Target, phage portal protein: MIQKIKSIIVQAIEDIGMEIIPANTTKPKPPLPYATYNIIAPYIKERGKGNLSVYQDGDSTFLKRDEQYKITVSFNVYSEENESTIDWAIKLRQWFLFWGLDFIQEQNVAVVNVGNIENRTVFLIDSYEYKHGFDVQLRLTNEQIRTVEAIENIDLGGM

Starting minibinder: SNYDFGSPSDDYDAAMELADEIAAAPPEERDALLEAFIAEYRRQVGTGEKAQRIVARLRRLMQRVINQ

Modelled complex:
Amino acid sequence: MIQKIKSIIVQAIEDIGMEIIPANTTKPKPPLPYATYNIIAPYIKERGKGNLSVYQDGDSTFLKRDEQYKITVSFNVYSEENESTIDWAIKLRQWFLFWGLDFIQEQNVAVVNVGNIENRTVFLIDSYEYKHGFDVQLRLTNEQIRTVEAIENIDLGGM
Amino acid sequence: SNYDFGSPSDDYDAAMELADEIAAAPPEERDALLEAFIAEYRRQVGTGEKAQRIVARLRRLMQRVINQ
């Protein structure tokens, strides 16, 4: 899961030309404009019991269970001025709505929802921190595979 | 028709403008808009391996807009 999200972020950086870093990092902030990402809901179970299948590879028999789940990733965009912060937030949001869809699909990930951009600007002691953000909901598959021992016939009810 | 290419941000902005232009155009004009854009992209950026990957991706994504 984390590796797929990092790959998606890297592709978005390359496409848009804006740095996107993990939220709450101890590393120095990049120059403005930049965005942060944060996985705020790391596993939202989908309805249903998932898929169960049996397969053979050589002399071994394997049991495979697939379950789809959703995650929510929160993005925040920062820039020097309010209007440029909105403009960059729109560019990042459009990447999830359109330009990035082929890459995301290649990662075997689906875009379920892209939220509205919200003004999240924060007053600091001696400055404004212009901040606009939105949330993206993605669907992924959790795959579990184990070997099945000793019994030649496994009855999984038509699987 | 005055697209600036050569940086990720400029290429991205131009592609988003093209998508809007295609969506607003009559269906019979949409293919020509895409081909004119690609021709200009190739003129400014060239035809190297990276450019060919970007053009292939652009065609795939814009075909979805053309087909709406």

No measurements enter this account: the structures and the effects of all mutations are predictions.

The first design changed the binder by Leu61→Ala, in helix 3, and predicted affinity rose. Leucine had rested against the target's Phe98, Trp99 and Asp102, whereas alanine touched only the aromatic residues. Nearby, binder Arg64 gained a salt bridge to Asp102, while binder Arg57 lost its own bridge to that residue and its hydrogen bond to the Trp99 backbone. The smaller side chain may have let the helix settle more comfortably against the rings. This design became the parent sequence, the one to which further mutations were applied and compared.

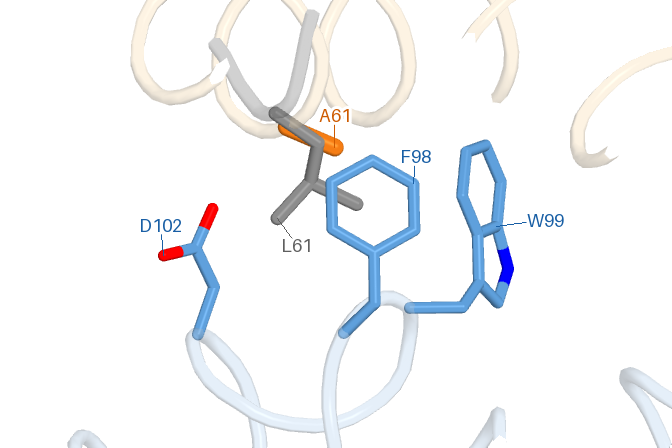
Leu61→Ala beside target Phe98, Trp99 and Asp102, with the old side chain in gray, the new one in orange and target residues in blue. Here and below, any dashes link polar atoms that lie close in one sampled model; the text follows the consensus of the predictions, so the two can differ.

Ser9→Ala + Arg64→Glu brought a large predicted loss, and the binder could no longer be placed reliably on the target. Ser9, in helix 1, had only grazed target Ile16, Trp88 and Lys91. Arg64, in helix 3, had paired with target Asp102 and hydrogen-bonded to the backbone of Phe98. An acid facing Asp102 would turn attraction into repulsion, a plausible cause, although neither mutation was tested alone. Both were discarded.

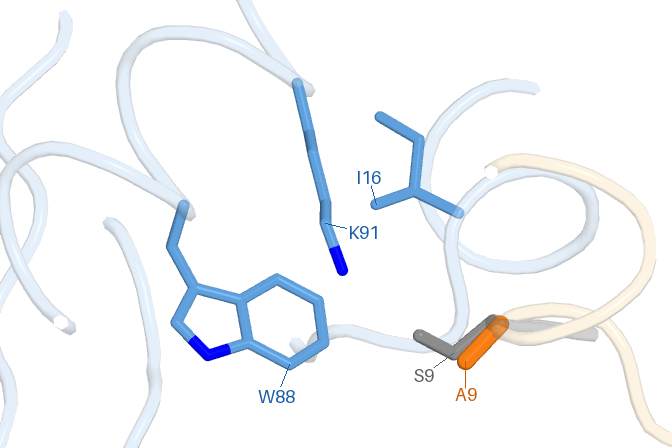
Ser9→Ala near target Ile16, Trp88 and Lys91, with the variant superimposed on the parent's pose.

With Arg60→Pro, predicted affinity fell steeply. This helix 3 arginine had formed a salt bridge with target Asp102, and the variant yielded no dependable complex. Proline removes the charge and also lacks the backbone amide hydrogen that a helix needs, so it may have distorted the segment carrying the neighbouring interface residues.

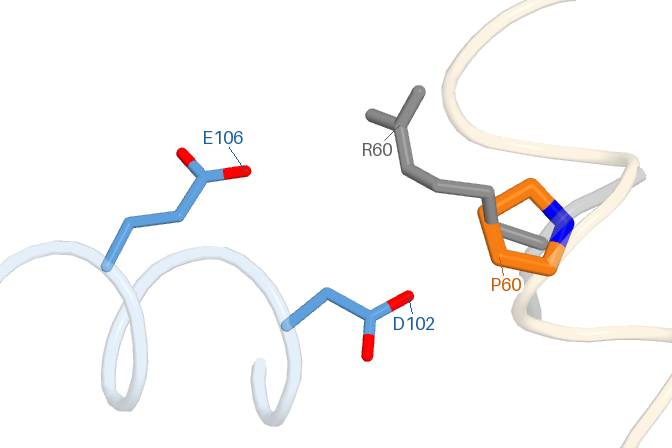
Arg60→Pro shown with target Asp102 and Glu106.

The design carrying Pro8→Asp was far inferior by the score. Pro8, at the beginning of helix 1, had lightly brushed the target from Glu14 to Gly17; with aspartate, the binder's position became uncertain. Proline is often well suited to the first turn of a helix, and its replacement may also have been repelled by target Glu14 and Asp15.

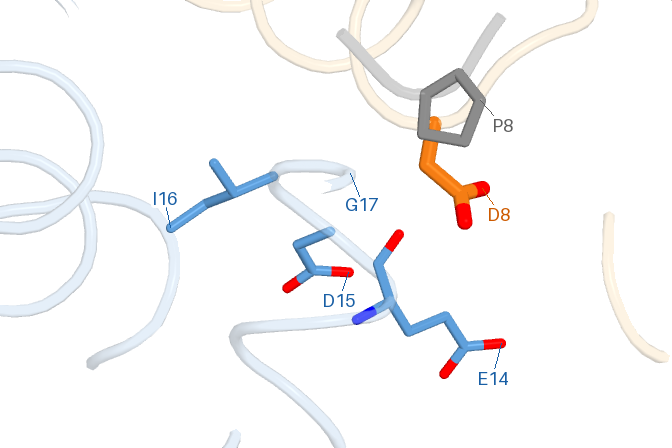
Pro8→Asp alongside target Glu14, Asp15, Ile16 and Gly17.

Asp13→Ala was predicted to diminish binding greatly. In the parent sequence, this helix 1 aspartate made a salt bridge to target Lys91. A methyl group offers nothing to that positive charge, which may explain why no convincing binding mode remained. Aspartate was retained.

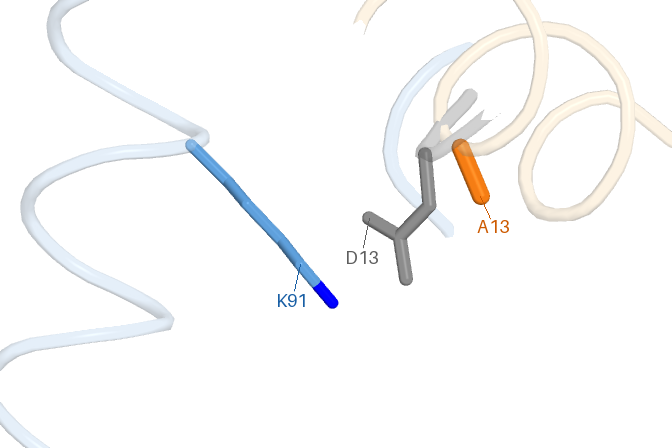
Asp13→Ala opposite target Lys91.

Leu58→Val, in helix 3, gave a predicted loss. Both side chains contacted target Trp99, and binder Arg57 even gained packing against the same residue, so the contacts alone did not explain the result. Valine is shorter and, being branched at its β-carbon, less favourable in a helix; either property could have contributed. Leucine stayed.

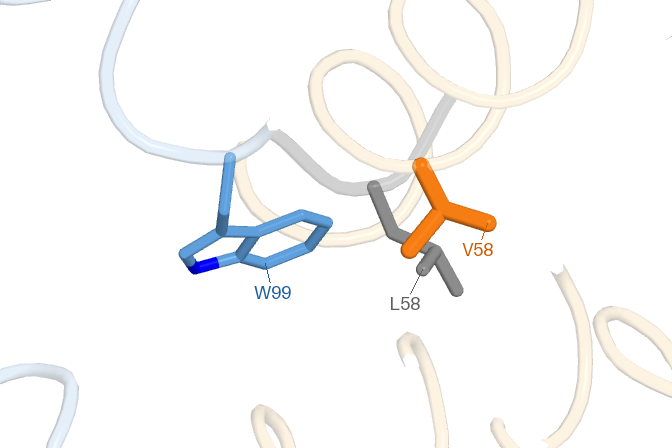
Leu58→Val next to target Trp99.

Predicted affinity fell with Ala19→Leu, in helix 1. Leucine lay against target Phe98 just as alanine had, and binder Met16 picked up a contact with target Gln94. Nothing in these contacts accounted for the decline, but extra hydrophobic bulk evidently did not guarantee a better fit. The mutation was not kept.

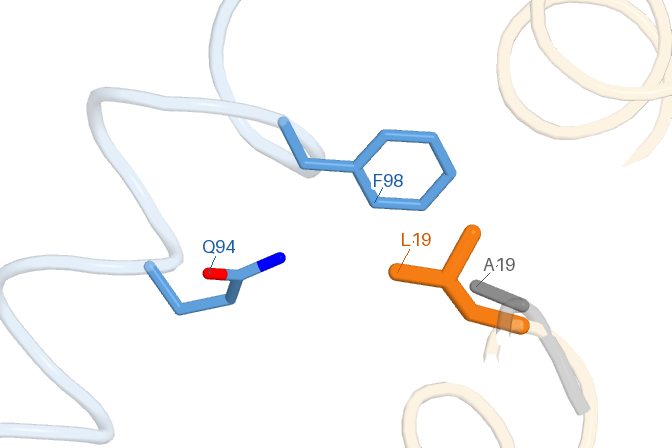
Ala19→Leu with target Gln94 and Phe98.

The combination Asp13→Gly + Ala19→Arg scored as far inferior to the parent sequence, leaving no trustworthy model of the complex. Glycine removed the carboxylate that had paired with target Lys91 and may have loosened helix 1. Arginine put a long, charged chain where alanine had met target Phe98. The earlier Asp13→Ala result suggested that the first mutation could have sufficed, so the effect of arginine itself remained unknown.

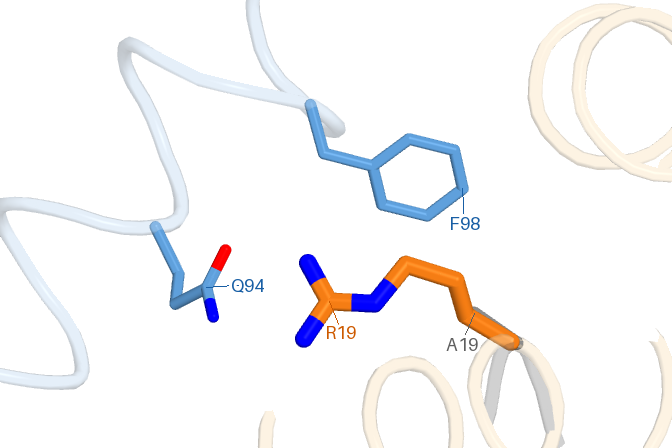
Ala19→Arg near target Gln94 and Phe98, with the variant overlaid on the parent's pose.

Ala15→Ile, in helix 1, was predicted to boost binding greatly. Both residues touched target Trp99, but isoleucine offers more nonpolar surface and probably covered the broad indole ring more fully. Contacts also changed elsewhere: binder Pro8 came to rest on target Gly17, and binder Arg57 both packed against Trp99 and recovered its hydrogen bond to that residue's backbone. A better fit at one position thus appeared to help seat both contacting helices. This design, which also carried Ala61, became the parent sequence.

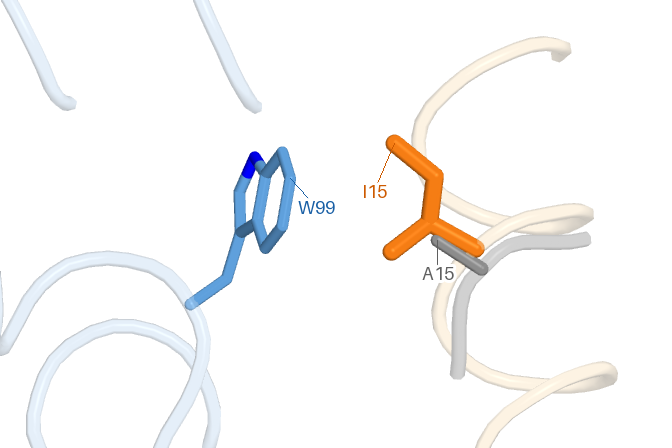
Ala15→Ile beside target Trp99.

Arg57→His + Ala61→Leu produced a large predicted loss, with no well-defined docking arrangement. Arg57 had formed a salt bridge with target Asp15 in addition to its hydrogen bond and packing at Trp99. Histidine, shorter and mostly uncharged, would be unlikely to do all this. The second mutation restored bulk against target Phe98 and Trp99. This design could not separate the two helix 3 changes, and neither was carried forward.

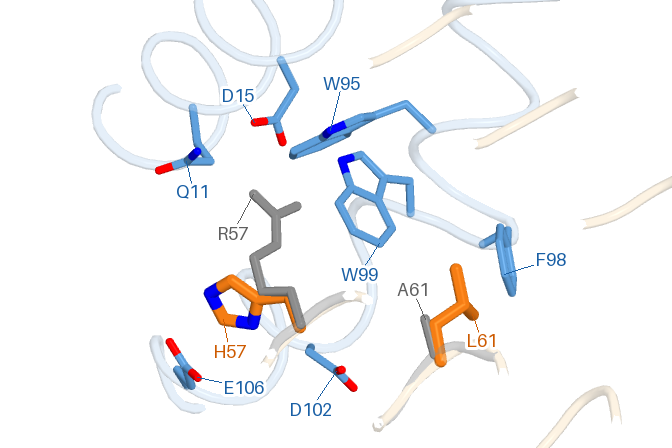
Arg57→His + Ala61→Leu, superimposed on the parent's pose, among target residues including Asp15, Phe98, Trp99 and Asp102.

Ala19→Leu was tried again, now alongside Ile15, and predicted affinity was essentially unchanged. Either residue contacted target Phe98, while binder Pro8 lost its contact with target Gly17. The same mutation had been unfavourable in the previous parent sequence, a reminder that an effect depends on its background. Leucine offered an advantage in neither, and alanine remained.

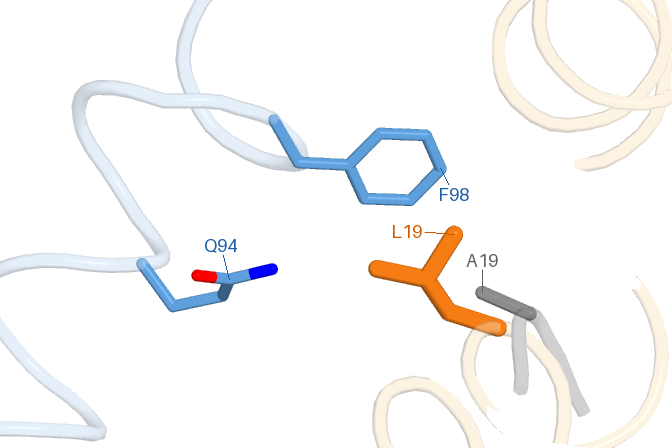
Ala19→Leu in the Ile15 background, with target Gln94 and Phe98.

For Pro8→Ala + Tyr12→His, predicted affinity fell sharply and the complex could not be modelled with confidence. Pro8 had touched target Gly17. Tyr12, also in helix 1, had nestled among target Asp15, Ile16, Lys91, Trp95 and Trp99, hydrogen-bonding to the backbones of Lys91 and Trp95. Histidine has a smaller ring and lacks the far-reaching hydroxyl, so it probably could not fill that role, though its share of the loss was not isolated.

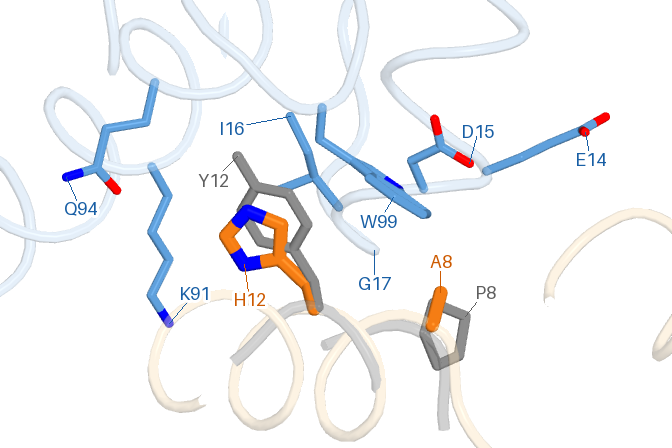
Pro8→Ala + Tyr12→His, overlaid on the parent's pose, with target residues including Ile16, Gly17, Lys91 and Trp99.

On its own, Ala61→Leu was far inferior by the score. Alanine had fitted against target Phe98 and Trp99, and restoring leucine left the binder without a reliable placement. The direction agreed with the first design, but the penalty was larger. Perhaps the arrangement adopted with binder Ile15, which also met Trp99, left less room for a bulky residue at position 61.

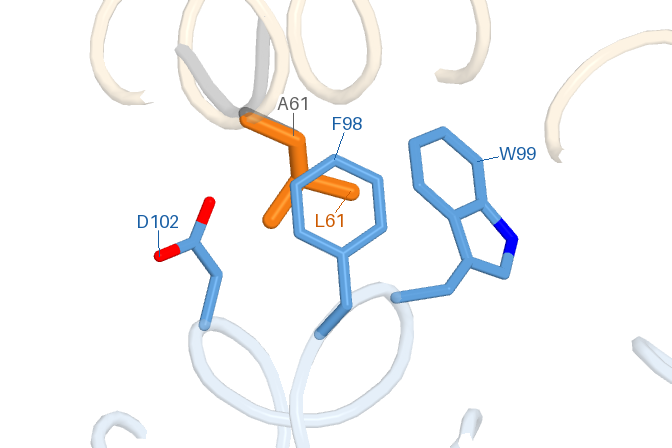
Ala61→Leu facing target Phe98, Trp99 and Asp102, with the variant placed in the parent's pose.

A large predicted loss followed Arg57→Val, and no clear binding mode emerged. Arginine combines a long hydrocarbon stem with a charged, hydrogen-donating tip, which had let it engage both Trp99 and Asp15 of the target. Valine retains some nonpolar surface but can make neither the salt bridge nor the side-chain hydrogen bond, suggesting that a small hydrophobic group was not enough here.

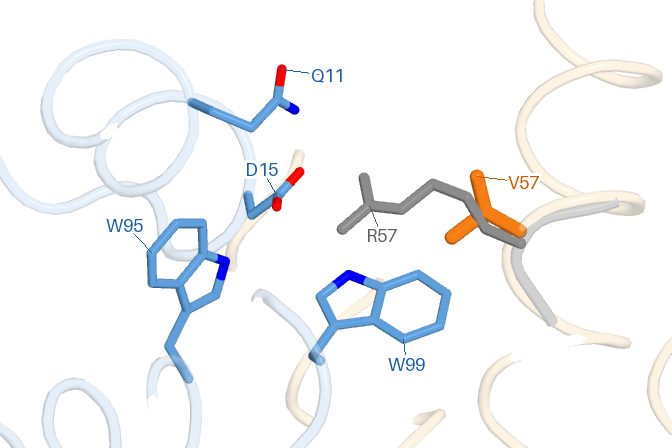
Arg57→Val, superimposed on the parent's pose, with target Gln11, Asp15, Trp95 and Trp99.

Asp13→Glu was predicted to diminish binding severely. Glutamate preserves the charge that had paired with target Lys91 and adds just one methylene group, yet the binder's placement became unreliable. Taken with the alanine and glycine variants, this suggested that side-chain length and geometry mattered as well as charge, although the contacts could not show how.

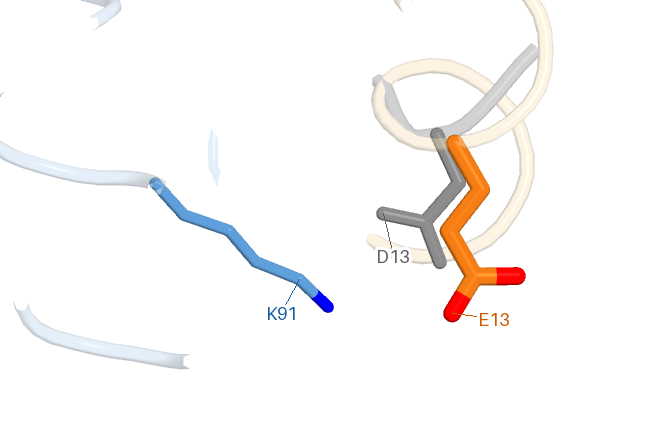
Asp13→Glu near target Lys91, with the variant overlaid on the parent's pose.

With Arg57→Asn, predicted affinity dropped a long way, and no credible complex was found. Asparagine can donate hydrogen bonds, but it is neutral and probably too short to span target Asp15 and the Trp99 backbone as arginine had. A need for both reach and positive charge would fit all the replacements tried at this position.

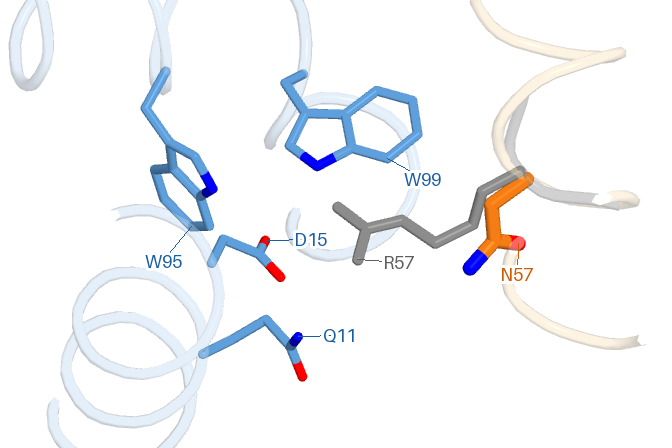
Arg57→Asn, placed in the parent's pose, among target Gln11, Asp15, Trp95 and Trp99.

The Ile15→Val design was far inferior to the parent sequence by the score. Isoleucine had lain against target Trp99, whereas valine left the binding mode unresolved. The two share β-branching and differ by a single carbon. Since alanine had also scored far below isoleucine, the extra reach toward the tryptophan seemed the likeliest explanation. Isoleucine was kept.

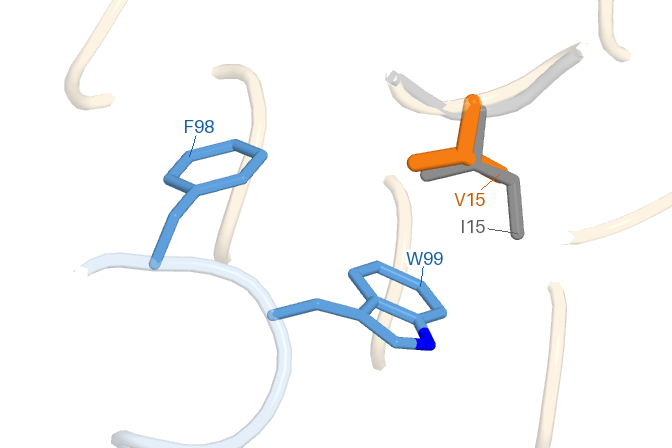
Ile15→Val beside target Phe98 and Trp99, with the variant superimposed on the parent's pose.

Ala19→Gly + Met62→Gln led to a large predicted loss, without a dependable bound structure. Ala19 in helix 1 and Met62 in helix 3 had both contacted target Phe98. Glycine removes a methyl group and makes a helix more flexible, while glutamine puts a polar amide in place of a nonpolar thioether. Either or both could have spoiled the hydrophobic surroundings of the ring, and both were dropped.

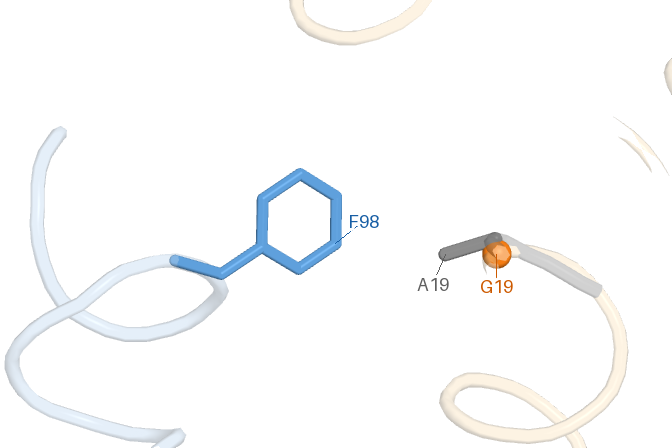
Ala19→Gly next to target Phe98, with the variant overlaid on the parent's pose.

Met16→Leu + Asp31→Ala gave a predicted gain. In helix 1, methionine had contacted target Gln94 and Phe98; leucine kept Gln94 and exchanged Phe98 for Lys91, the partner of binder Asp13. It may have fitted well along the lysine's hydrocarbon stem. Position 31, in helix 2, had no consistent contact with the target before or after, although alanine could have stabilised that helix. The gain could not be assigned to either mutation, and both were kept.

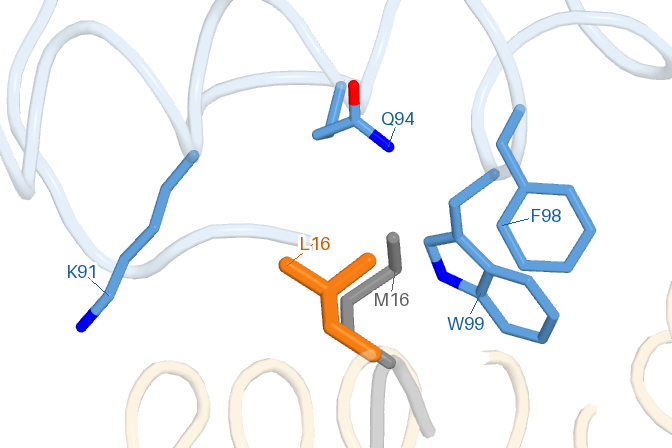
Met16→Leu with target Lys91, Gln94, Phe98 and Trp99.

That last design was the best overall. It carried Ala15→Ile + Met16→Leu + Asp31→Ala + Leu61→Ala, was far superior to the starting binder by the score, and had a confidently predicted interface.

Final sequence: SNYDFGSPSDDYDAILELADEIAAAPPEERAALLEAFIAEYRRQVGTGEKAQRIVARLRRAMQRVINQ

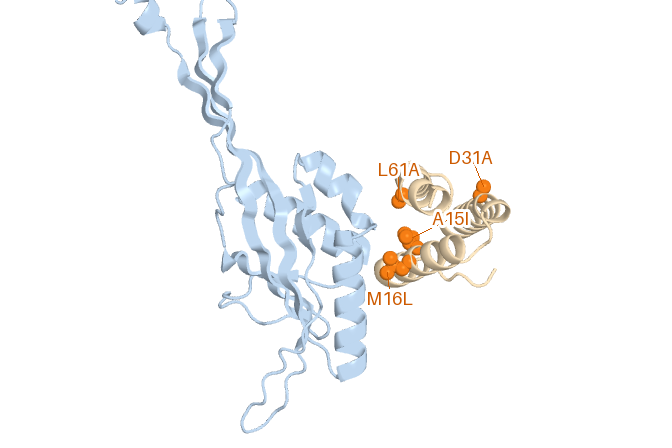
The whole final complex, with the target in pale blue, the binder in pale orange and side chains that differ from the start as orange spheres.

Overall, the predictions favoured a binder that surrounded the target's Phe98 and Trp99 with nonpolar side chains of suitable size from helices 1 and 3. Binder Ile15 and Leu58 met Trp99; Ala19, Met62 and Val65 met Phe98; and Ala61 touched both. Size preferences were local. Position 15 favoured isoleucine over smaller residues and position 58 leucine over valine, whereas position 61 favoured alanine and position 19 gained nothing from leucine. Leucine at 16, against target Lys91 and Gln94, was supported only in combination with alanine at 31.

Around this core, the favoured binder had tyrosine at 12 to pack and hydrogen-bond near target Lys91 and Trp95, aspartate at 13 to pair with Lys91, and arginines at 57 and 64 to meet target Asp15 and Asp102, respectively. Single mutations supported the choices at 13 and 57, while the evidence at 12 and 64 came from contacts and paired mutations. The predictions argued against acidic residues facing the target's own acids, proline within helix 3, shorter neutral residues at binder position 57 and bulk at 61. They also argued against assuming that a similar residue would do, since both Asp13→Glu and Ile15→Val brought large predicted losses.